Our target is a bacterial protein that contains a zeta toxin domain. The site we are looking at is formed mainly by helices, with some strand and loop residues alongside, and facing it is a minibinder of 63 residues that makes its contacts through two helices.

Here is the target sequence: MIFLIGGQGHSGKTLLAQKLLEKFSYPYLSLDHLKMGLIKGIKDFPFKVDEDEKITEFLFPIVDGIIQTCIENRQNLIIEGIYLTPKKLQKFQNHSNIKILYIIFSKEYILQNYELIYQNENVIEKRLFNEKEEINILILNHQKLKAQCENLNFSFIEIQKDYEIEIQKAFDFFV

And here is the binder we start from: STPEEKAMMKYIKLFVAFYRNFIKMVGPSQKEFIDLFLAGLGYVVRKKYGQDAKNKFLELVKQ

Computed backbone of the complex, before any changes:
């Protein structure tokens, strides 16, 4: 079984993937971690860490190769990341051994919880990635992802009020 | 060698670097995961430049 978890940054994909790892003991691949580990020490790497579209186009062929190998070998895997877009995953929608879910925030959830989404206590350091996006851009990005999921018939969980209750529905999707 | 062959070899060497960085990232004891990643990289090399390029990639990772 291959579990693919998509969504915007800070949507809780990592937490969900960790719960699934604890339940199933499948290998777990974080695409943000993979990206950072792969490019470490490569001087002439062709993109900047904030170029999400270029990163998606570069990284996805590698992810595709990993997924195809897991299918052929009947291996289990959990993958999560912002680079798992609906358009890129379309070819896997009808595969019986692949489950795909997107985590999406509603506009109202973002308006009420904007600072909690980016709470600093969980950012080590400062890494700063502070990928903290302007609130209207964040809302737009979640709405675009929702529209893509609806147009391409992907499953998603929309977090509207209580994150802990609603993320449990996402866990139950994979169980 | 031709410009196409030079571009192919540069790509293969980049993918060898990806493989070696992945081993550093997860640790050499994670053999099953490392082998899965190697197979994924090989798939991409073969799709881009064909089976002979994948064979060259696999040879270089053993060095």
């Amino acid at each position: 079984m291959i579990f693919l978890i998509g969504g915007q940054g800070h949507s809780g994909k990592t937490l969900l993937a960790q719960k699934l790892l604890e339940k199933f003991s499948y290998p777990y691949l974080s695409l943000d971690h993979l990206k950072m580990g792969l490019i470490k020490g490569i001087k002439d790497f062709p993109f900047k860490v904030d170029e999400d579209e270029k990163i998606t186009e570069f990284l996805f062929p590698i992810v595709d190769g990993i997924i195809q190998t897991c299918i052929e070998n009947r291996q289990n895997l959990i993958i999560e990341g912002i680079y798992l877009t609906p358009k890129k995953l379309q070819k896997f929608q009808n595969h019986s051994n692949i489950k795909i879910l997107y985590i999406i925030f509603s506009k109202e959830y973002i308006l009420q919880n904007y600072e909690l989404i980016y709470q600093n206590e969980n950012v080590i350091e400062k890494r700063l990635f502070n990928e903290k996006e302007e609130i209207n851009i964040l809302i737009l990005n979640h709405q675009k992802l929702k529209a893509q999921c609806e147009n391409l018939n992907f499953s998603f969980i929309e977090i509207q009020k209580d994150y802990e209750i609603e993320i449990q529905k996402a866990f139950d999707f994979f169980v | 060698s031709t410009p196409e062959e030079k571009a192919m070899m540069k790509y293969i060497k980049l993918f060898v670097a990806f493989y070696r960085n992945f081993i550093k990232m997860v640790g050499p004891s994670q053999k099953e995961f490392i082998d899965l990643f190697l197979a994924g990289l090989g798939y991409v090399v073969r799709k881009k430049y064909g089976q002979d390029a994948k064979n060259k990639f696999l040879e270089l990772v053993k060095q």

Every structure and binding outcome here is computed, and nothing has been measured. Each mutant is made from the best design so far, which we call the parent, and is compared with it.

We begin with two swaps together, methionine in place of Phe15 on the binder's first helix and alanine in place of Val44 on its second. The predicted binding outlook is strongly positive. Phe15 rests against the target's Ile62, while the flexible methionine reaches both Ile62 and Phe58. Alanine keeps valine's contact with target Pro61 and adds Ile62. Elsewhere, binder Tyr11 and Leu14 pick up target Phe58 and binder Tyr43 meets target Asp64, though contacts with target His33 and Ile66 are lost. A smaller residue at 44 may let the helix settle closer, but we cannot divide the credit. Both swaps go forward in the new parent.

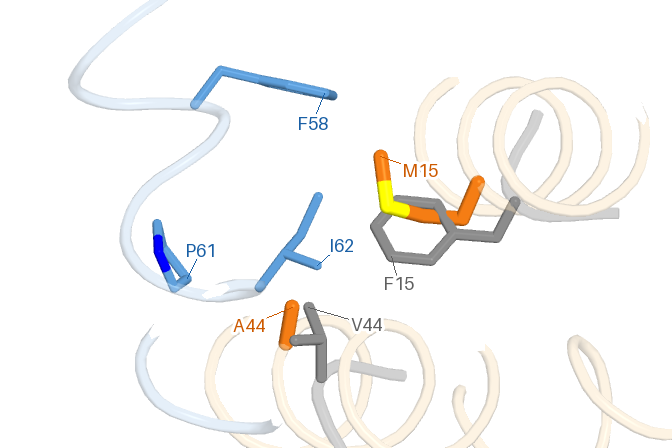
Methionine in place of Phe15 and alanine in place of Val44, with old side chains gray, new ones orange, and target Phe58, Pro61 and Ile62 blue. Throughout, dashed lines are the polar contacts of just the one model drawn; some don't hold up in repeat predictions, and the text doesn't count them.

With alanine in place of Met15, the target is predicted to be engaged less well than by the parent. Methionine spans target Phe58 and Ile62, whereas alanine makes no lasting contact. Binder Asn21 gains a hydrogen bond to the backbone of target Gly37, but that apparently does not make up for the lost hydrophobic reach. We keep methionine.

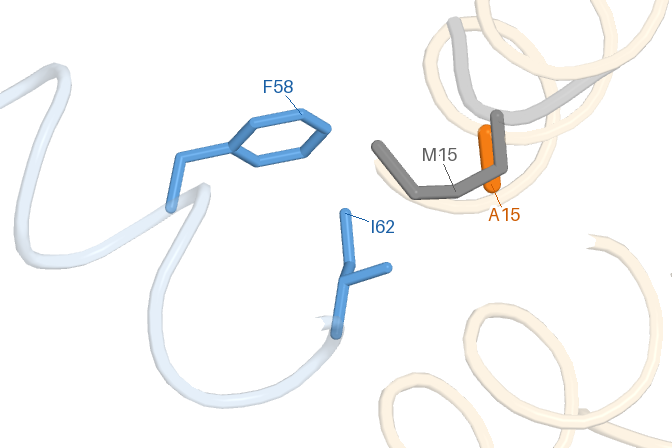
Alanine in place of Met15, beside target Phe58 and Ile62.

Now take valine in place of Phe37, on the second helix. Predicted affinity goes down. The parent's ring lies against target Leu34 and Ile62, while valine only grazes Leu34 and Ile66. Several neighbouring contacts shift, and binder Met15 loses target Ile62. Valine is hydrophobic too, so the likely shortfall is size.

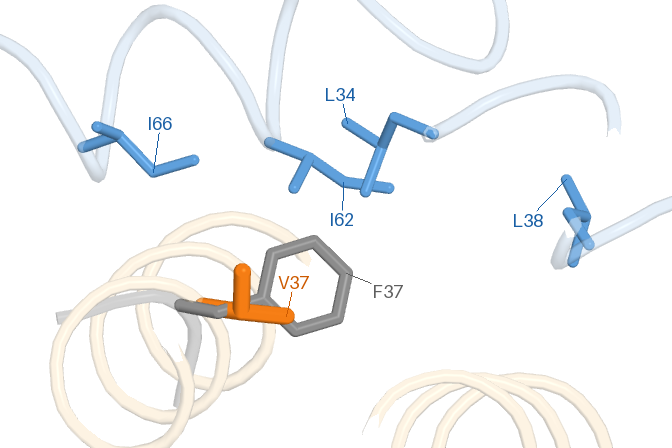
Valine in place of Phe37, among target Leu34, Leu38, Ile62 and Ile66.

Taking the parent as our baseline, isoleucine in place of Ala44 sharply lowers predicted affinity. Alanine sits against target Pro61 and Ile62. The mutant cannot be placed reliably on the target, so we have no new contacts to read, but a plausible inference is that a bulky, branched side chain holds the second helix away.

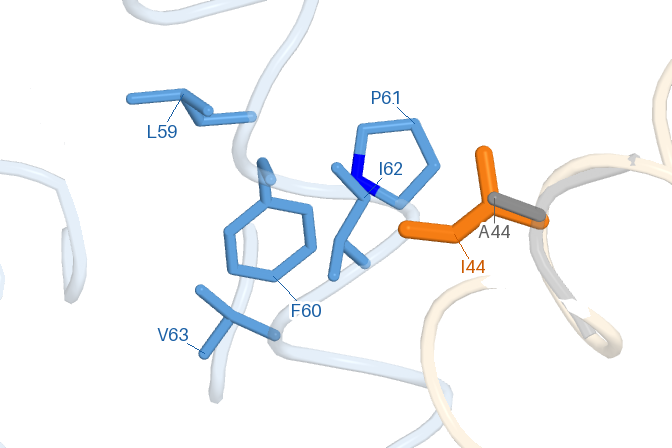
Isoleucine in place of Ala44, laid onto the parent's pose, with target Leu59, Phe60, Pro61, Ile62 and Val63.

For asparagine in place of Phe37, the computed outlook is strongly negative. Where the ring presses on target Leu34 and Ile62, asparagine merely brushes those two and Leu38, and binder Met15 again loses Ile62. This is a larger setback than valine, probably because we both remove bulk and put a polar amide among side chains that offer it no hydrogen bonds.

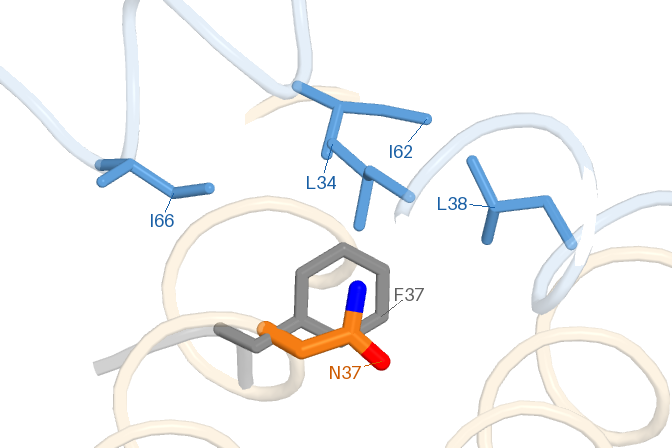
Asparagine in place of Phe37, with target Leu34, Leu38, Ile62 and Ile66.

With aspartate in place of Tyr11, on the first helix, the binder is expected to hold the target less well than the parent does. Tyrosine leans on target Phe58, and aspartate hardly reaches it. No other contact changes, which suggests that a short, charged side chain is simply a poorer neighbour for that aromatic ring.

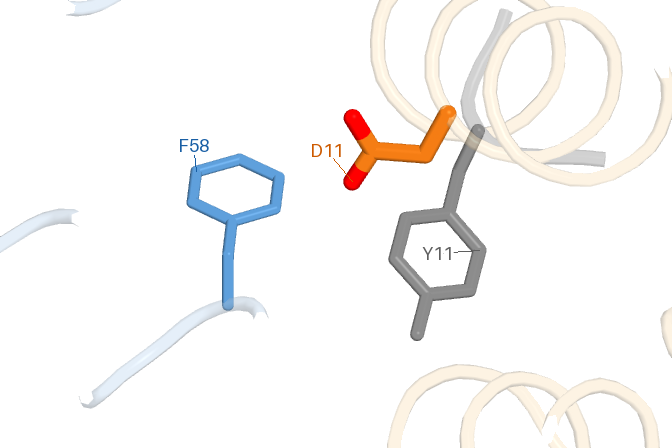
Aspartate in place of Tyr11, next to target Phe58.

The next mutant combines leucine in place of Asn21 with tyrosine in place of Gly40. Predicted affinity drops steeply. In the parent, Asn21 on the first helix touches target Gly41 and hydrogen bonds to its backbone, while Gly40 on the second skims target Pro61, Ile62, Gly65 and Ile66. No dependable arrangement emerges for the mutant. We might suspect that tyrosine has no room where glycine sits, but this pair cannot tell us which swap is responsible.

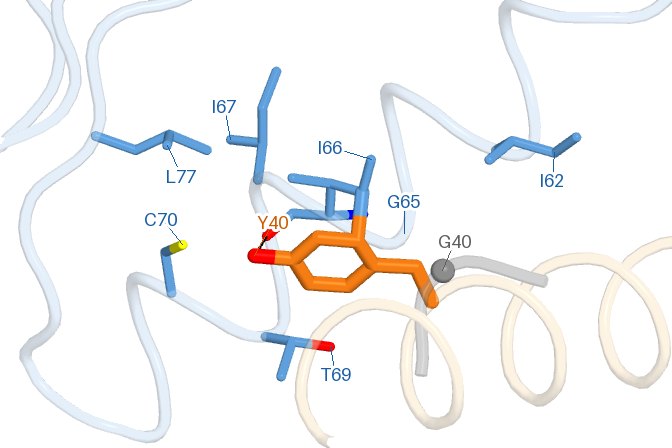
Tyrosine in place of Gly40, with target Ile62, Gly65, Ile66, Thr69 and Cys70 among the residues drawn.

Relative to the parent, tyrosine in place of Phe37 together with leucine in place of Ala39 greatly lowers modelled affinity. The parent's Phe37 meets target Leu34 and Ile62, and its Ala39 meets target Thr69. How the mutant would sit is uncertain. A hydroxyl in a hydrophobic patch could be costly, and so could extra bulk against Thr69, but neither is tested alone here.

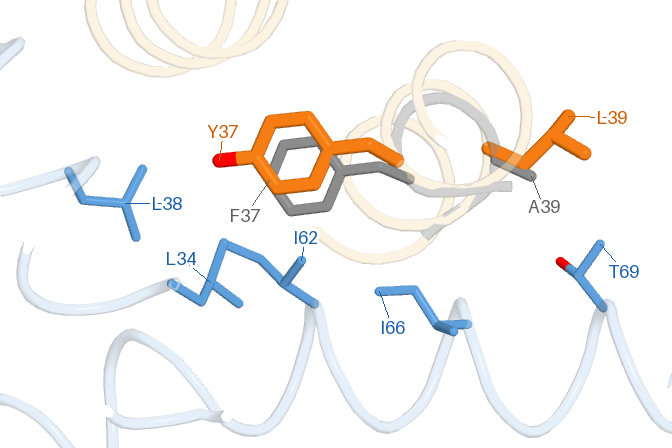
Tyrosine in place of Phe37 and leucine in place of Ala39, with target Leu34, Leu38, Ile62, Ile66 and Thr69.

For alanine in place of Phe37, the predicted outlook is negative. The ring's contacts with target Leu34 and Ile62 disappear, and alanine forms no stable ones of its own, although binder Phe33 picks up target Pro27 and Tyr28. Put this beside valine and asparagine, and it seems that losing the ring is costly, and adding polarity costs more still.

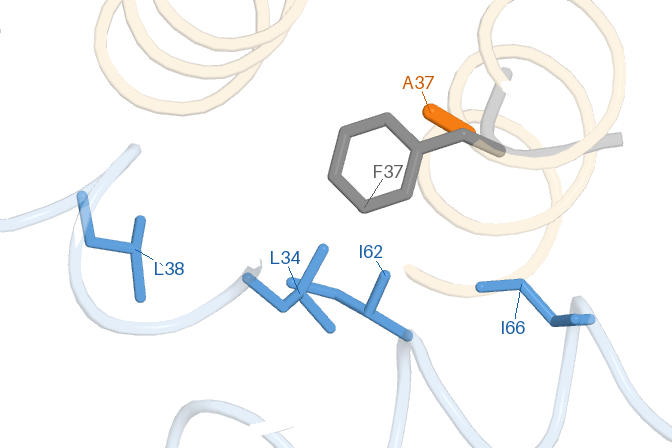
Alanine in place of Phe37, facing target Leu34, Leu38, Ile62 and Ile66.

With arginine in place of Ala44, predicted engagement is far poorer than the parent's. Alanine's methyl group fits against target Pro61 and Ile62, while the arginine mutant has no trustworthy bound structure. You might hope for a salt bridge to the target's nearby Asp64, but arginine and isoleucine fare alike despite their different chemistry, which points to limited space.

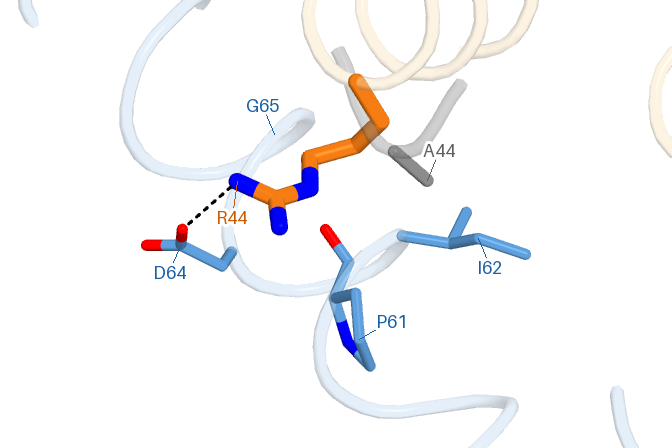
Arginine in place of Ala44, near target Pro61, Ile62, Asp64 and Gly65.

Next comes phenylalanine in place of Gly40. Computed affinity falls a long way. Glycine lies just within reach of the target helix that carries Ile62 and Gly65, and with the ring added, the binder finds no convincing placement. This time the swap stands alone, supporting the idea that the helices pass too closely here to admit a large side chain.

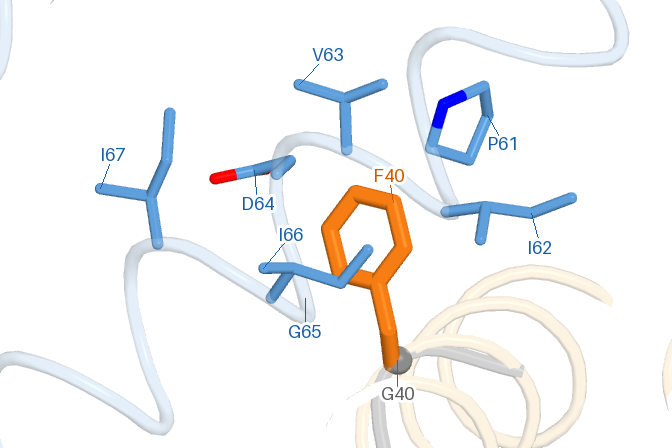
Phenylalanine in place of Gly40, laid onto the parent's pose, with the target stretch from Pro61 to Ile67.

Against the parent's baseline, valine in place of Phe33 leaves predicted affinity about the same. This ring, on the second helix, touches Leu29 on a target strand. Valine has no consistent partner, but binder Phe22 takes up Leu29 and binder Glu32 meets target Pro27. Those gains may offset the missing ring and the contacts lost elsewhere with target Phe58 and Ile66. The parent stays as it is.

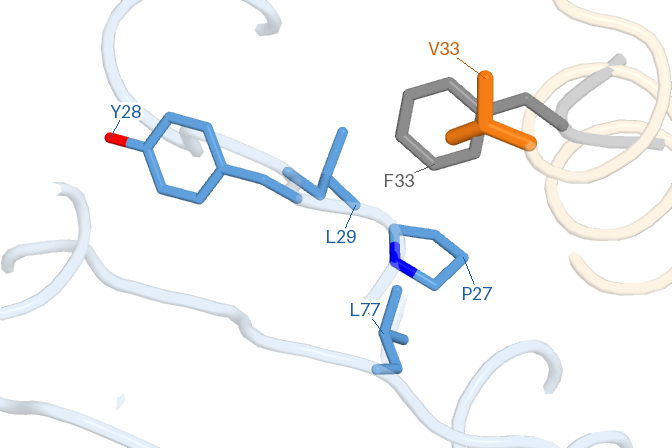
Valine in place of Phe33, alongside target Pro27, Tyr28, Leu29 and Leu77.

For isoleucine in place of Asn21 together with glutamate in place of Leu36, the modelled outlook is strongly negative. Isoleucine gives up the backbone hydrogen bond and lies against target Gly37, Gly41 and Ile42. On the second helix, Leu36 nestles against target Ile66, Thr69 and Cys70; glutamate keeps only Cys70 of these and hydrogen bonds to target Gln75. A charge in that largely nonpolar patch is a reasonable suspect, though the two swaps are not separated.

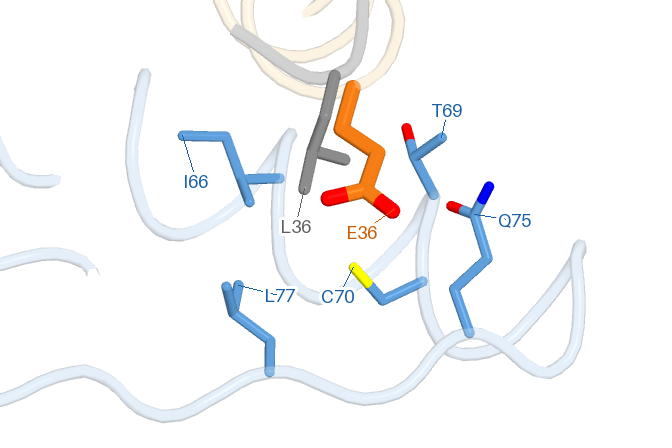
Glutamate in place of Leu36, with target Ile66, Thr69, Cys70, Gln75 and Leu77.

With methionine in place of Phe22, on the first helix, the target is predicted to be held about as well as by the parent. Methionine preserves the contact with target Leu34 and adds Gly37, which binder Phe18 and Asn21 now also reach. A flexible hydrophobic chain seems able to stand in for the ring, but with no clear gain, Phe22 stays.

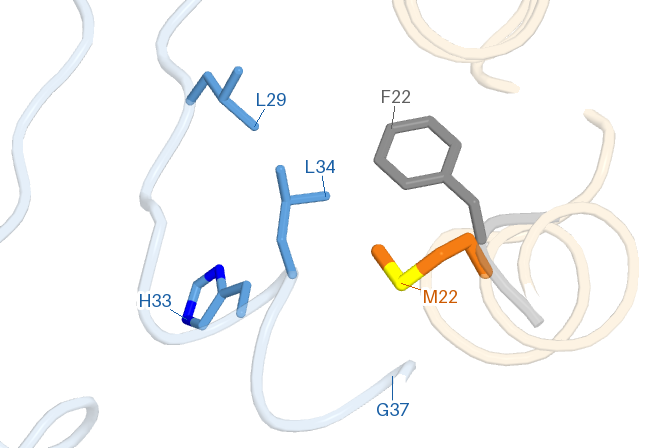
Methionine in place of Phe22, with target Leu29, His33, Leu34 and Gly37.

Now consider lysine in place of Leu36. Predicted affinity is sharply down. Like glutamate, lysine loses target Ile66 and Thr69, retains Cys70 and hydrogen bonds to Gln75. Here a single swap is enough for a large loss. Since opposite charges make such similar trades, the likely lesson is that a hydrogen bond does not repay leucine's hydrophobic packing.

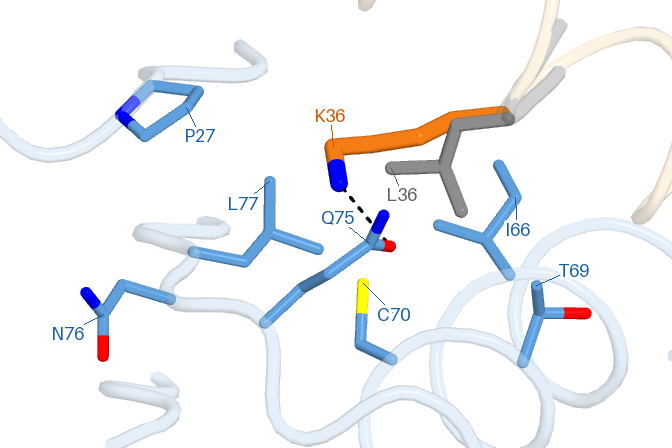
Lysine in place of Leu36, with target residues including Ile66, Thr69, Cys70, Gln75 and Leu77.

Compared with the parent, valine in place of Asn21 raises predicted affinity. Asparagine touches target Gly41 and hydrogen bonds to its backbone; valine gives up that bond and covers both Gly37 and Gly41. Glycines leave a shallow, open surface on a helix, and a compact nonpolar group may cover it without the cost of stripping water from an amide. Leucine and isoleucine appear here only alongside other swaps, so their own effects are unknown. Valine goes forward in the new parent.

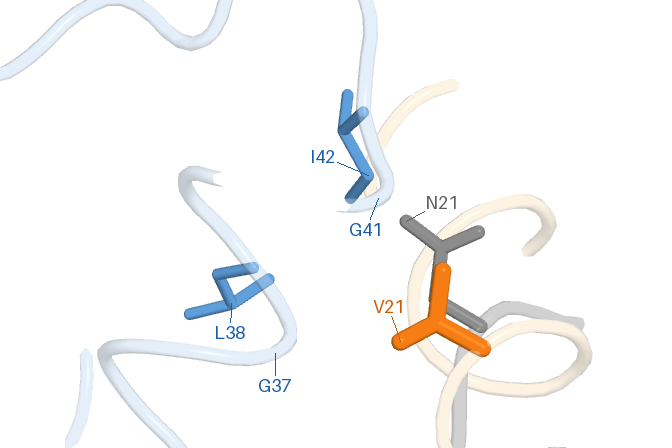
Valine in place of Asn21, opposite target Gly37, Leu38, Gly41 and Ile42.

For valine in place of Ala17, on the first helix, the predicted outlook is negative. Both side chains touch Ile42 in a target loop, so that contact alone does not explain the result. Around it, however, binder Leu14, Met15 and Val21 lose target Phe45, Ile62 and Gly37, respectively. The added bulk may nudge the helix out of position, and we keep alanine.

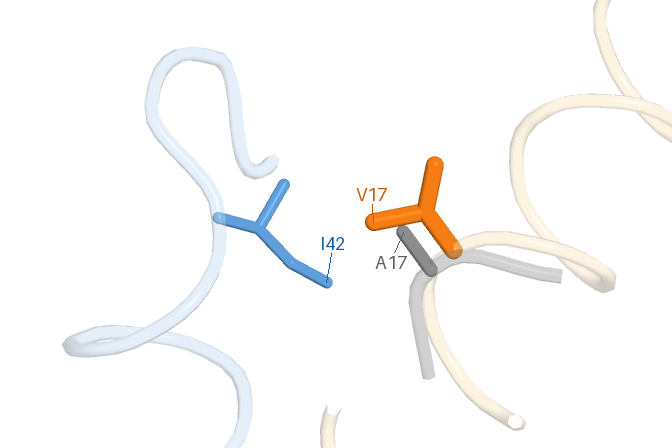
Valine in place of Ala17, beside target Ile42.

The best design of the series therefore carries methionine in place of Phe15, valine in place of Asn21 and alanine in place of Val44. It is predicted to bind far better than the start, and its interface is modelled with confidence.

Here is its sequence: STPEEKAMMKYIKLMVAFYRVFIKMVGPSQKEFIDLFLAGLGYAVRKKYGQDAKNKFLELVKQ

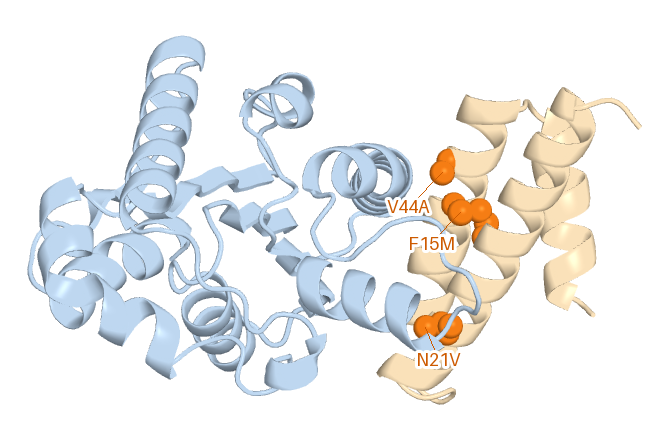
The whole final complex, with the target pale blue, the binder pale orange, and the side chains that differ from the start as orange spheres.

So what does this target want from a binder? The predictions favor a broad hydrophobic face over the target's Leu34, Phe58, Ile62 and Ile66. On the binder's first helix, that means a long nonpolar side chain such as methionine at 15, valine at 21, and tyrosine rather than aspartate at 11. Binder Leu14, Phe18 and Met25 also carry the modelled interface, though they are never varied. On the second helix, the predictions favor leucine at 36 and phenylalanine at 37. Binder Tyr43 and Lys47, likewise unvaried, add a hydrogen bond and a salt bridge to target Asp64. There is some freedom at binder positions 22 and 33, which accept methionine and valine, respectively.

Between the large side chains, the predictions favor small ones: alanine at binder position 17, glycine at 40 and alanine at 44. They advise against adding bulk at those close approaches, cutting back the side chains at 15 or 37, and putting a polar group at 37 or a charge at 36, even when that charge brings a new hydrogen bond.